Client: My target is a Bacteroidales WbuC cupin-fold metalloprotein: MLLDNEFINSLLDRAKESPRLRQHYDLRNSAADTSQRMLNALLPGTEVAIHRHEETAETVVCLMGKLEEVIYEEVEEGNGQPTFREVSRQLLSPAEGKYGMQIPAGVWHTVHVIEPSVIFEAKDGAYKG

My starting nanobody is: QVQLQESGGGLVQAGGSLRLSCAASGTGFYITVMGWYRQAPGKEREFVAAIASGGRTKYADSVKGRFTISRDNAKNTVYLQMNSLKPEDTAVYYCAVWADGYDDWGENVYWGQGTQVTVSS

The predicted pose of the binder on its target:
């Protein structure tokens, strides 16, 4: 299959209908695939929880649009709800020559979507839920 | 995991009002979107309304202007105020909660058991 503008825009159209304002597309051969590969179409206003992948790095490539990857460090734990402090943020925008980034294993992060965007994401290992 | 408690359904005459509520409980999750779907007999489940933690709302066209969704983030509770009810609104209403826990972009949607809303003519 070709990841062309028609396909990418179809994902953005589906994201507009989603209550979360985002739509993933699974690129794995099966659920047992030993790598996780997906596209995510994301609209401004989507809310992504701050999260991390303890054992795997993540590669993110922005195919279309404009978004920021926001990096945090955990400030306090032990109450069931961690508190986070922003450490840095990186703009991803193909139009500005900023195509992607590598997020190390164990690093807390989220995204802030500035313009309708589609990203490609890859991580090691089978999806564990 | 997320546990959902729905309430507020019942029987009402056309033109009347009902208020549904759904409280989410549990640990180890962040609730990003809460909302309502409904399913009438013999039909597929359909979207009704949703609200994000930041307050952004979305409504199905069939309920705009009649239904209002709101949430209390401190209580993890979503409310659906249903005004000007029509017989066509008769359905089982399901609370839907999108919870991001840890390691991906989240297909973790949790469903309530449903509450019956019946609108008589």
């Amino acid at each position: 299959m070709l990841l062309d503008n028609e396909f990418i825009n179809s994902l953005l159209d589906r994201a507009k209908e989603s209550p979360r304002l985002r739509q993933h597309y699974d690129l794995r051969n099966s659920a047992a695939d030993t790598s996780q590969r997906m596209l995510n179409a994301l609209l401004p206003g989507t809310e992504v929880a701050i999260h991390r992948h303890e054992e795997t790095a993540e590669t993110v490539v922005c195919l279309m649009g404009k978004l920021e990857e926001v990096i945090y460090e955990e400030v306090e734990e032990g109450n069931g709800q961690p508190t986070f402090r922003e450490v840095s943020r990186q703009l991803l925008s193909p139009a500005e020559g900023k195509y992607g980034m590598q997020i190390p294993a164990g690093v807390w992060h989220t995204v802030h979507v500035i313009e309708p965007s589609v990203i490609f994401e890859a991580k090691d290992g089978a999806y564990k839920g | 995991q997320v546990q959902l408690q729905e309430s507020g359904g019942g029987l009402v005459q056309a033109g009347g009002s009902l208020r549904l509520s759904c409280a989410a409980s549990g640990t180890g999750f962040y609730i990003t979107v809460m909302g309502w779907y409904r399913q009438a007999p013999g039909k597929e489940r359909e979207f009704v309304a949703a609200i994000a933690s930041g307050g952004r709302t979305k409504y199905a066209d069939s309920v705009k202007g009649r239904f209002t969704i709101s949430r209390d983030n401190a209580k993890n509770t979503v409310y659906l105020q249903m005004n000007s009810l029509k017989p066509e609104d008769t359905a089982v209403y399901y609370c839907a909660v999108w919870a991001d826990g840890y390691d991906d972009w989240g297909e973790n949607v949790y469903w309530g058991q449903g509450t019956q809303v019946t609108v008589s003519s």

Where do they meet?

Consultant: Mainly on target loops around Pro19–Leu21 and Glu47–Arg52, numbering each chain sequentially. Every structure here is modelled, and every verdict on binding is predicted from it rather than measured.

Client: What about Ala52→Asn with Asp100→Tyr? Ala52 in CDR2 grazes target Glu47; Asp100 in CDR3 salt-bridges target Arg22 and hydrogen-bonds to Ala49's backbone.

Consultant: The pair is predicted to be strongly deleterious. No reliable pose emerges, so crowding and a lost charge pair are only possible explanations.

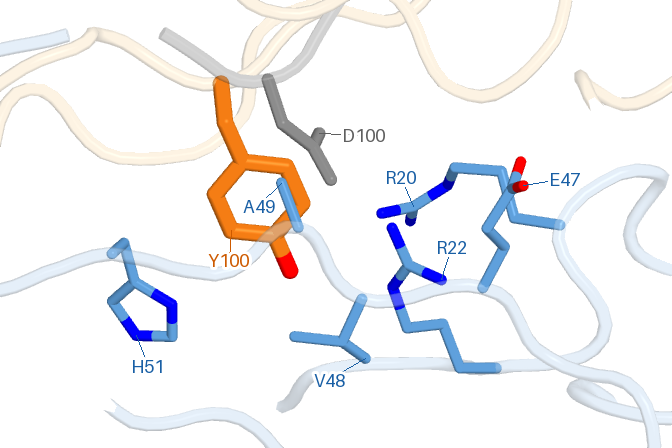
Asp100→Tyr near target Arg22 and Ala49, with the old side chain gray, the new orange and target residues blue. The close-ups each come from a single predicted structure, whose polar contacts are dashed; the description keeps to bonds found in a majority of the models.

Client: And Thr32→Ile with Gly54→Asp? Thr32 in CDR1 skims target Arg22, Glu47 and Ala49; Gly54's backbone hydrogen-bonds to Glu47.

Consultant: This mutant is a poorer predicted binder, with an uncertain pose. Aspartate may repel Glu47.

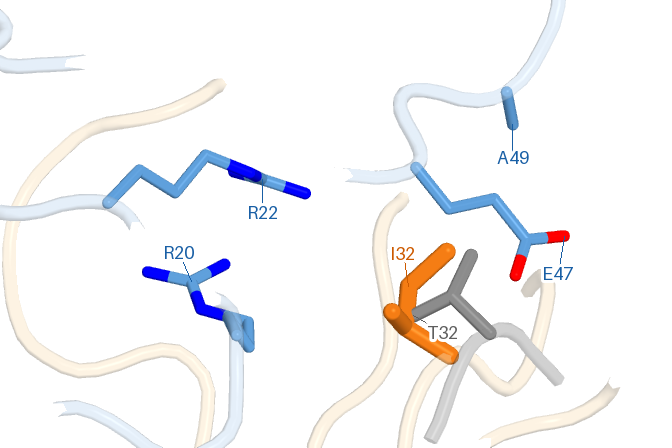
Thr32→Ile near target Arg22, Glu47 and Ala49.

Client: What of Ala52→Arg, beside target Glu47, with Trp98→Lys, where tryptophan lies against target Arg20?

Consultant: The modelled interface deteriorates sharply, leaving no dependable pose. Arginine may not fit, and lysine may repel Arg20.

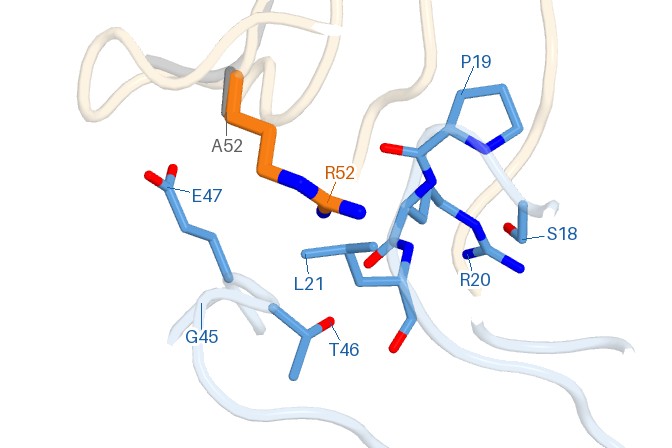
Ala52→Arg overlaid on the earlier pose, near target Leu21 and Glu47.

Client: How about Ala52→Gly, Arg56→Asp and Asp103→Gly? Ala52 borders target Glu47, Arg56 touches target Leu21 and bonds to Pro19's backbone, and Asp103 brushes target Arg52 and His53.

Consultant: It is a much poorer predicted binder, without a trustworthy pose. Losing Arg56's reach and loosening two loops could both contribute.

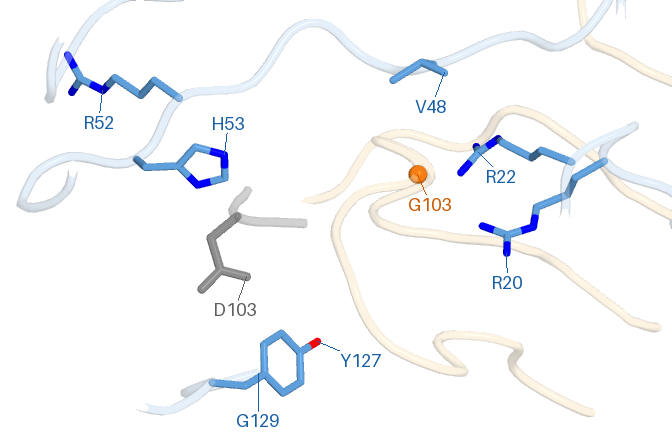
Asp103→Gly overlaid on the earlier pose, near target Arg52 and His53.

Client: And Ser53→Arg with Gly54→Lys? Both backbones hydrogen-bond to target Glu47, as does serine's hydroxyl.

Consultant: The modelled interface improves, making this the best design so far. Both backbone bonds persist, Lys54 rests against Glu47, and binder Asp100 gains a salt bridge to target Arg20. Positive charge probably suits the glutamate.

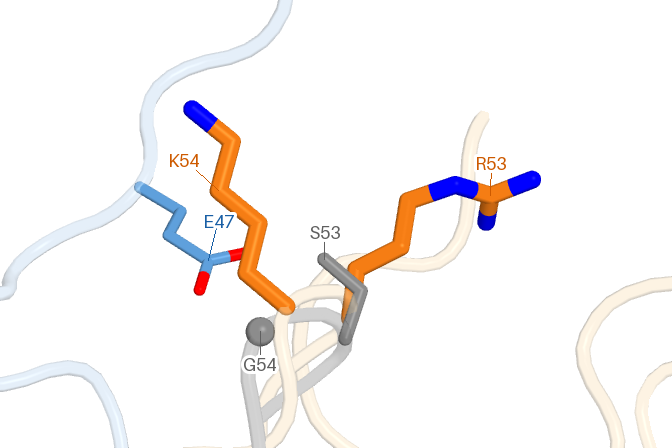
Ser53→Arg and Gly54→Lys beside target Glu47.

Client: Building on that, what about Val33→Leu, Tyr102→Arg and Asn108→Lys? Val33 contacts target Pro19 and Arg20, Tyr102 now only grazes target Arg52, and Asn108 has no steady partner.

Consultant: They are predicted to be neutral together and are not kept. Leu33 retains valine's contacts, Arg102 skims target His53 and Lys123, and Lys108 stays free, so little seems gained.

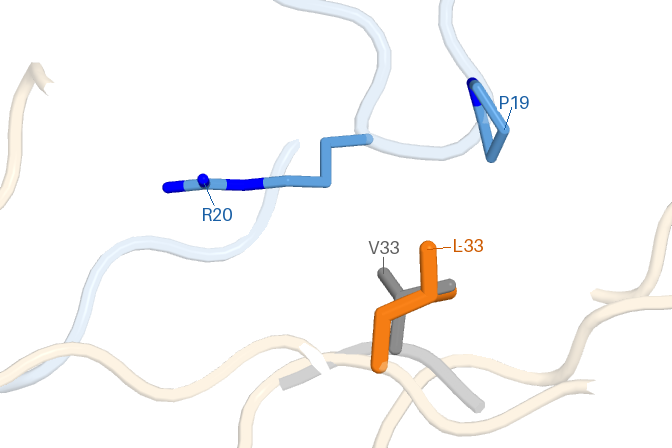
Val33→Leu beside target Pro19 and Arg20.

Client: Suppose Val33→Leu and Tyr102→Arg come instead with Gly101→Lys, where glycine has no steady contact?

Consultant: That is a better predicted binder and becomes the best design so far. The pose shifts. Arg102 hydrogen-bonds to the backbones of target Ile50 and Arg52 and lies against Phe84 and Trp108. Lys101 bonds to target Gly129's backbone, and Asp103 salt-bridges target Arg52. Lys101 may help seat the loop, though this mutant also differs from the previous one at binder position 108.

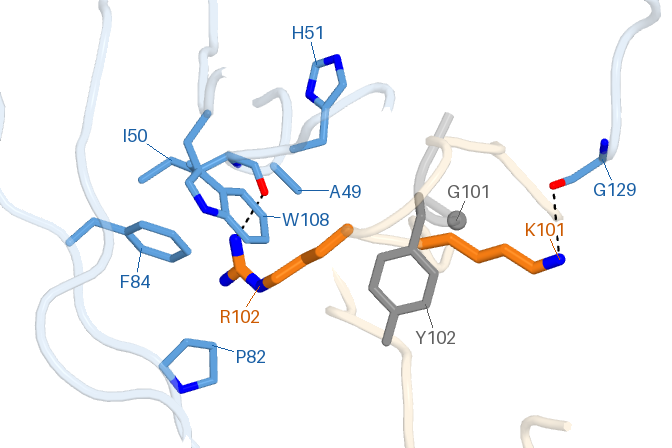
Tyr102→Arg and Gly101→Lys with target Ile50, Phe84, Trp108 and Gly129.

Client: From there, Trp98→Tyr with Lys101→Tyr? Trp98 covers target Pro19 and Arg20; Lys101 has that Gly129 bond.

Consultant: The modelled interface deteriorates. Tyr98 keeps only Arg20, Tyr101 finds no steady partner, and Arg102 leaves target Phe84. The smaller ring at 98 may cover too little.

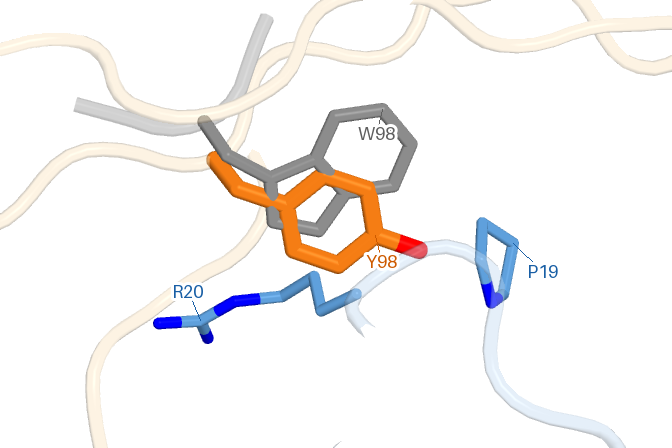
Trp98→Tyr beside target Pro19 and Arg20.

Client: What about Asp103→Ile, Gly106→Ser and Val109→Asp? Asp103 pairs with target Arg52 but also adjoins the like-charged Glu54. Gly106 skims target Tyr127 and Gly129, and Val109 has no steady contact.

Consultant: The combination is predicted to be deleterious. Ser106 meets Tyr127, but Ile103 only brushes target Arg52 and His53, and contacts elsewhere with target Gly45, His53 and Phe84 disappear. No single mutation can be blamed.

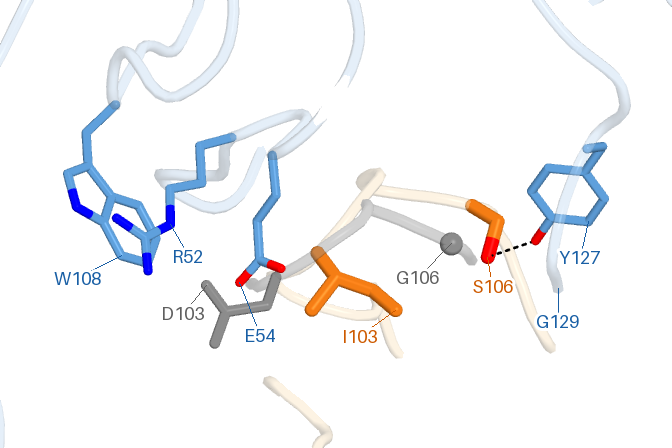
Asp103→Ile and Gly106→Ser with target Arg52, Glu54 and Tyr127.

Client: And Lys54→Gly with Asp103→Asn? Lys54 leans on target Glu47, Asp103 on target Arg52 and Glu54.

Consultant: This is a far poorer predicted binder. Gly54 keeps the backbone bond without the packing, and Asn103 touches Glu54 without the Arg52 salt bridge. Both losses may matter, though they hardly explain so large a drop.

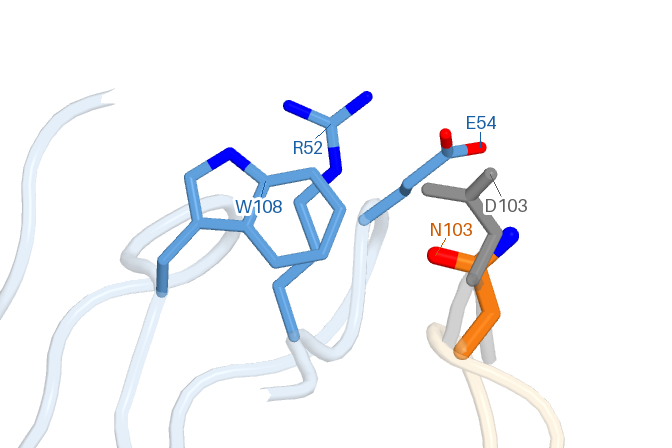
Asp103→Asn near target Arg52 and Glu54.

Client: How do Trp98→Met and Trp105→Phe fare? The first tryptophan covers target Pro19 and Arg20, the second target His51 and His53.

Consultant: They are predicted to be deleterious. Met98 loses Pro19, and in a shifted pose Phe105 settles around target Met38 and Tyr127. Arg102 loses both hydrogen bonds, which probably outweighs the new contacts.

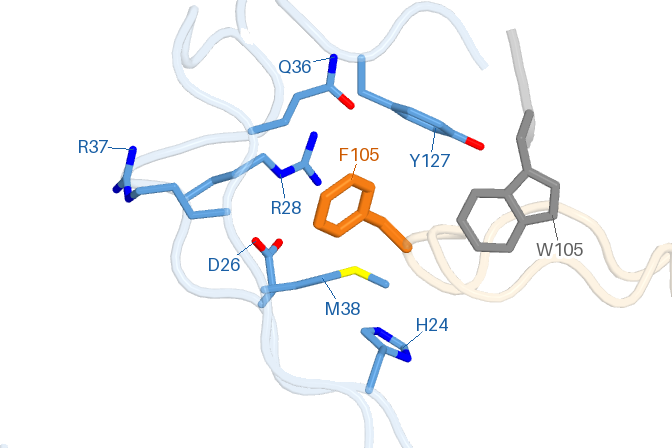
Trp105→Phe near target Met38 and Tyr127, with the old binder overlaid on the new pose.

Client: What of Arg53→Tyr with Asp103→Thr? Arg53's backbone bonds to target Glu47, and Asp103 pairs with target Arg52.

Consultant: A poorer predicted binder results. Tyr53 keeps the backbone bond, while Thr103 trades the salt bridge for hydrogen bonds to target His53 and Gly129. Less positive charge near Glu47 may contribute.

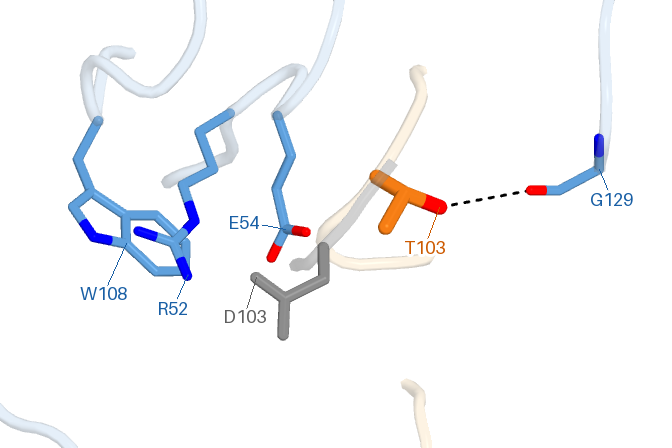
Asp103→Thr near target Arg52, Glu54 and Gly129.

Client: And Asp100→Asn with Asp103→Tyr? These aspartates engage target Ala49 and Arg52, respectively.

Consultant: Here the modelled interface deteriorates. Both replacements merely graze those partners, and Arg102 loses its hydrogen bonds and target Phe84. Asp100 may help position CDR3.

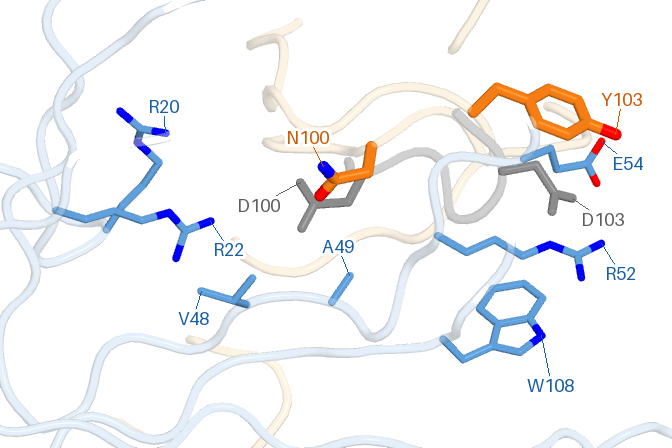
Asp103→Tyr and Asp100→Asn with target Ala49, Arg52 and Glu54.

Client: What about Tyr30→Val with Arg102→Lys? Tyr30 touches target Ala49; Arg102 engages target Ile50, Arg52, Phe84 and Trp108.

Consultant: The pair is predicted to be deleterious. Val30 still meets Ala49, but the pose shifts and Lys102 only skims target Arg52 and Glu54. Charge alone seems insufficient without arginine's flat, hydrogen-bonding guanidinium group.

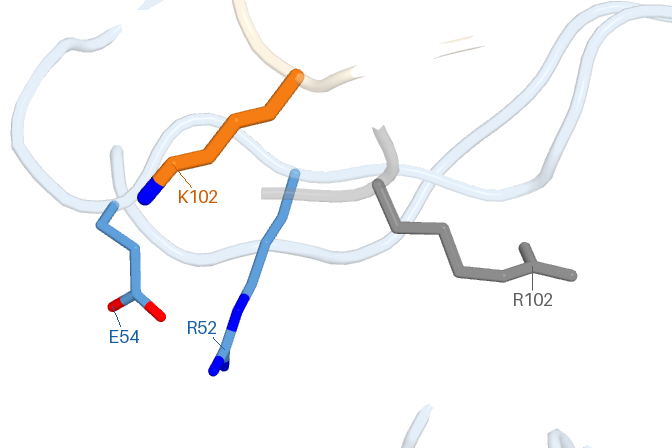
Arg102→Lys near target Arg52 and Glu54, with the old binder overlaid on the new pose.

Client: How about Leu33→Asp, Arg102→Trp and Gly106→Asp? Leu33 covers target Pro19 and Arg20, Arg102 has those same four partners, and Gly106 brushes target Tyr127 and Gly129.

Consultant: That makes a poorer predicted binder. Asp33 loses Pro19, Trp102 keeps only target Trp108, and Asp106 hardly engages. Lost hydrogen bonds and nonpolar contact are plausible causes.

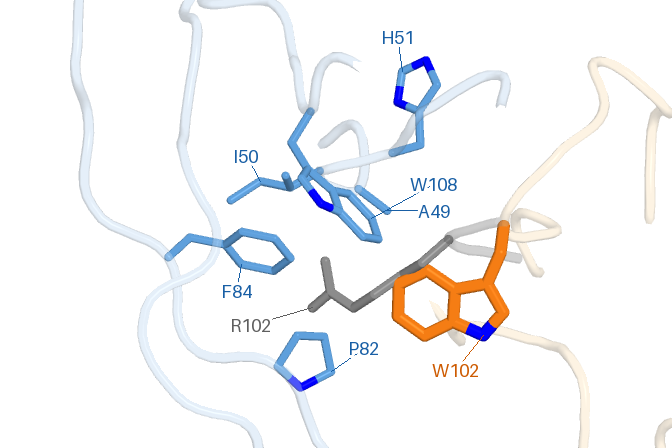
Arg102→Trp near target Ile50, Phe84 and Trp108.

Client: And Arg102→Phe, at that same spot, with Glu107→His? Glu107 salt-bridges target Arg20 and Arg22.

Consultant: The modelled interface deteriorates. In a shifted pose, Phe102 touches target His51 and Trp108 without hydrogen bonds. His107 bonds to Arg20 but forms neither salt bridge. Rings apparently substitute poorly for these charged groups.

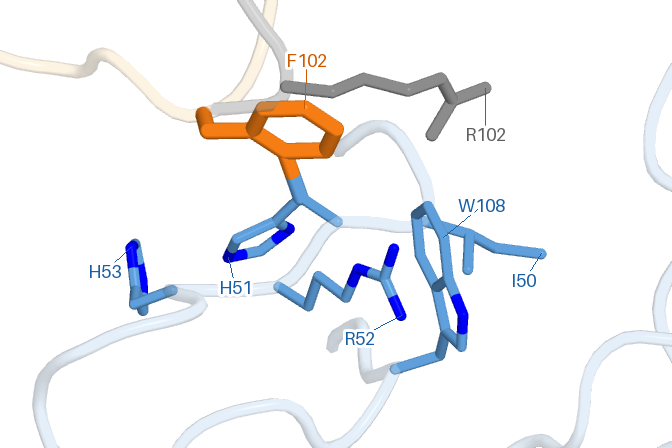
Arg102→Phe near target His51 and Trp108, with the old binder overlaid on the new pose.

Client: What of Asp103→Ile with Asn108→Lys? Asp103 sits against target Arg52 and Glu54; Asn108 has no steady partner.

Consultant: The pair is predicted to be beneficial and gives the best design so far. Ile103 nestles against target Arg52, Glu54 and Trp108, while Lys108 grazes target Gly129. Packing and relief from Glu54's repulsion may outweigh the lost salt bridge. Yet Ile103 also appears in a poorer mutant, so accompanying mutations seem to matter.

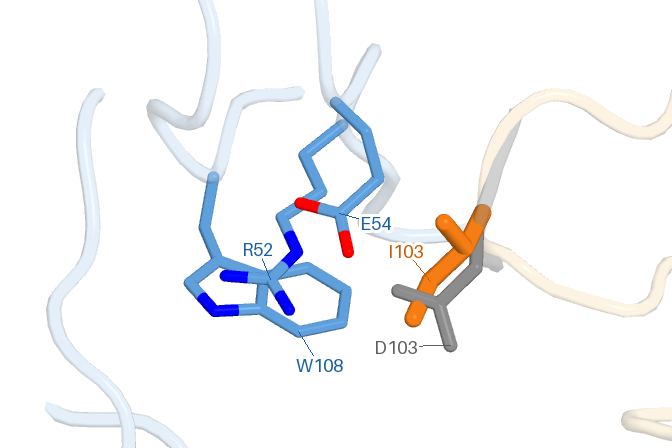
Asp103→Ile beside target Arg52, Glu54 and Trp108.

Client: Which design is best overall?

Consultant: That one, a far better predicted binder than the start. It carries Val33→Leu, Ser53→Arg, Gly54→Lys, Gly101→Lys, Tyr102→Arg, Asp103→Ile and Asn108→Lys: QVQLQESGGGLVQAGGSLRLSCAASGTGFYITLMGWYRQAPGKEREFVAAIARKGRTKYADSVKGRFTISRDNAKNTVYLQMNSLKPEDTAVYYCAVWADKRIDWGEKVYWGQGTQVTVSS

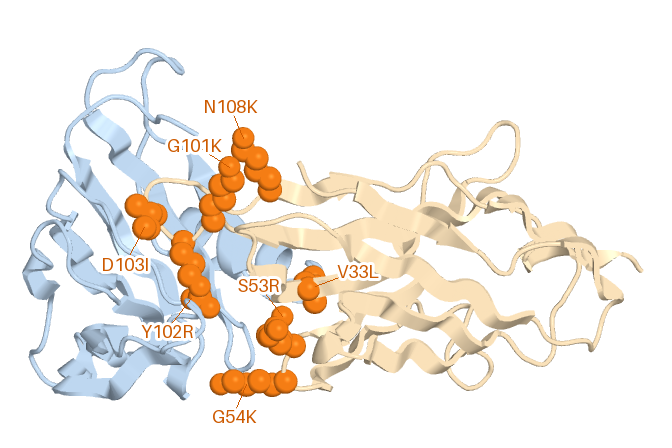
The final complex, with the target pale blue, the binder pale orange and mutated side chains as orange spheres.

Client: So what does this target want?

Consultant: The predictions favor three anchors. Target Pro19 and Arg20 take nonpolar cover from binder Leu33 and Trp98, with Glu107 pairing with target Arg20 and Arg22. Target Glu47 takes backbone hydrogen bonds from binder positions 53 and 54, preferably carrying positive side chains. Target Ile50–Glu54 takes backbone bonds from binder Arg102 and Asp104, with the arginine against target Phe84 and Trp108, and room for isoleucine at 103.

They also favor keeping binder Ala52, Arg56, Asp100 and Trp105, and avoiding acidic residues in CDR2, smaller side chains at 98 and replacements for Arg102. Since every mutant combines mutations, each of these preferences is an inference.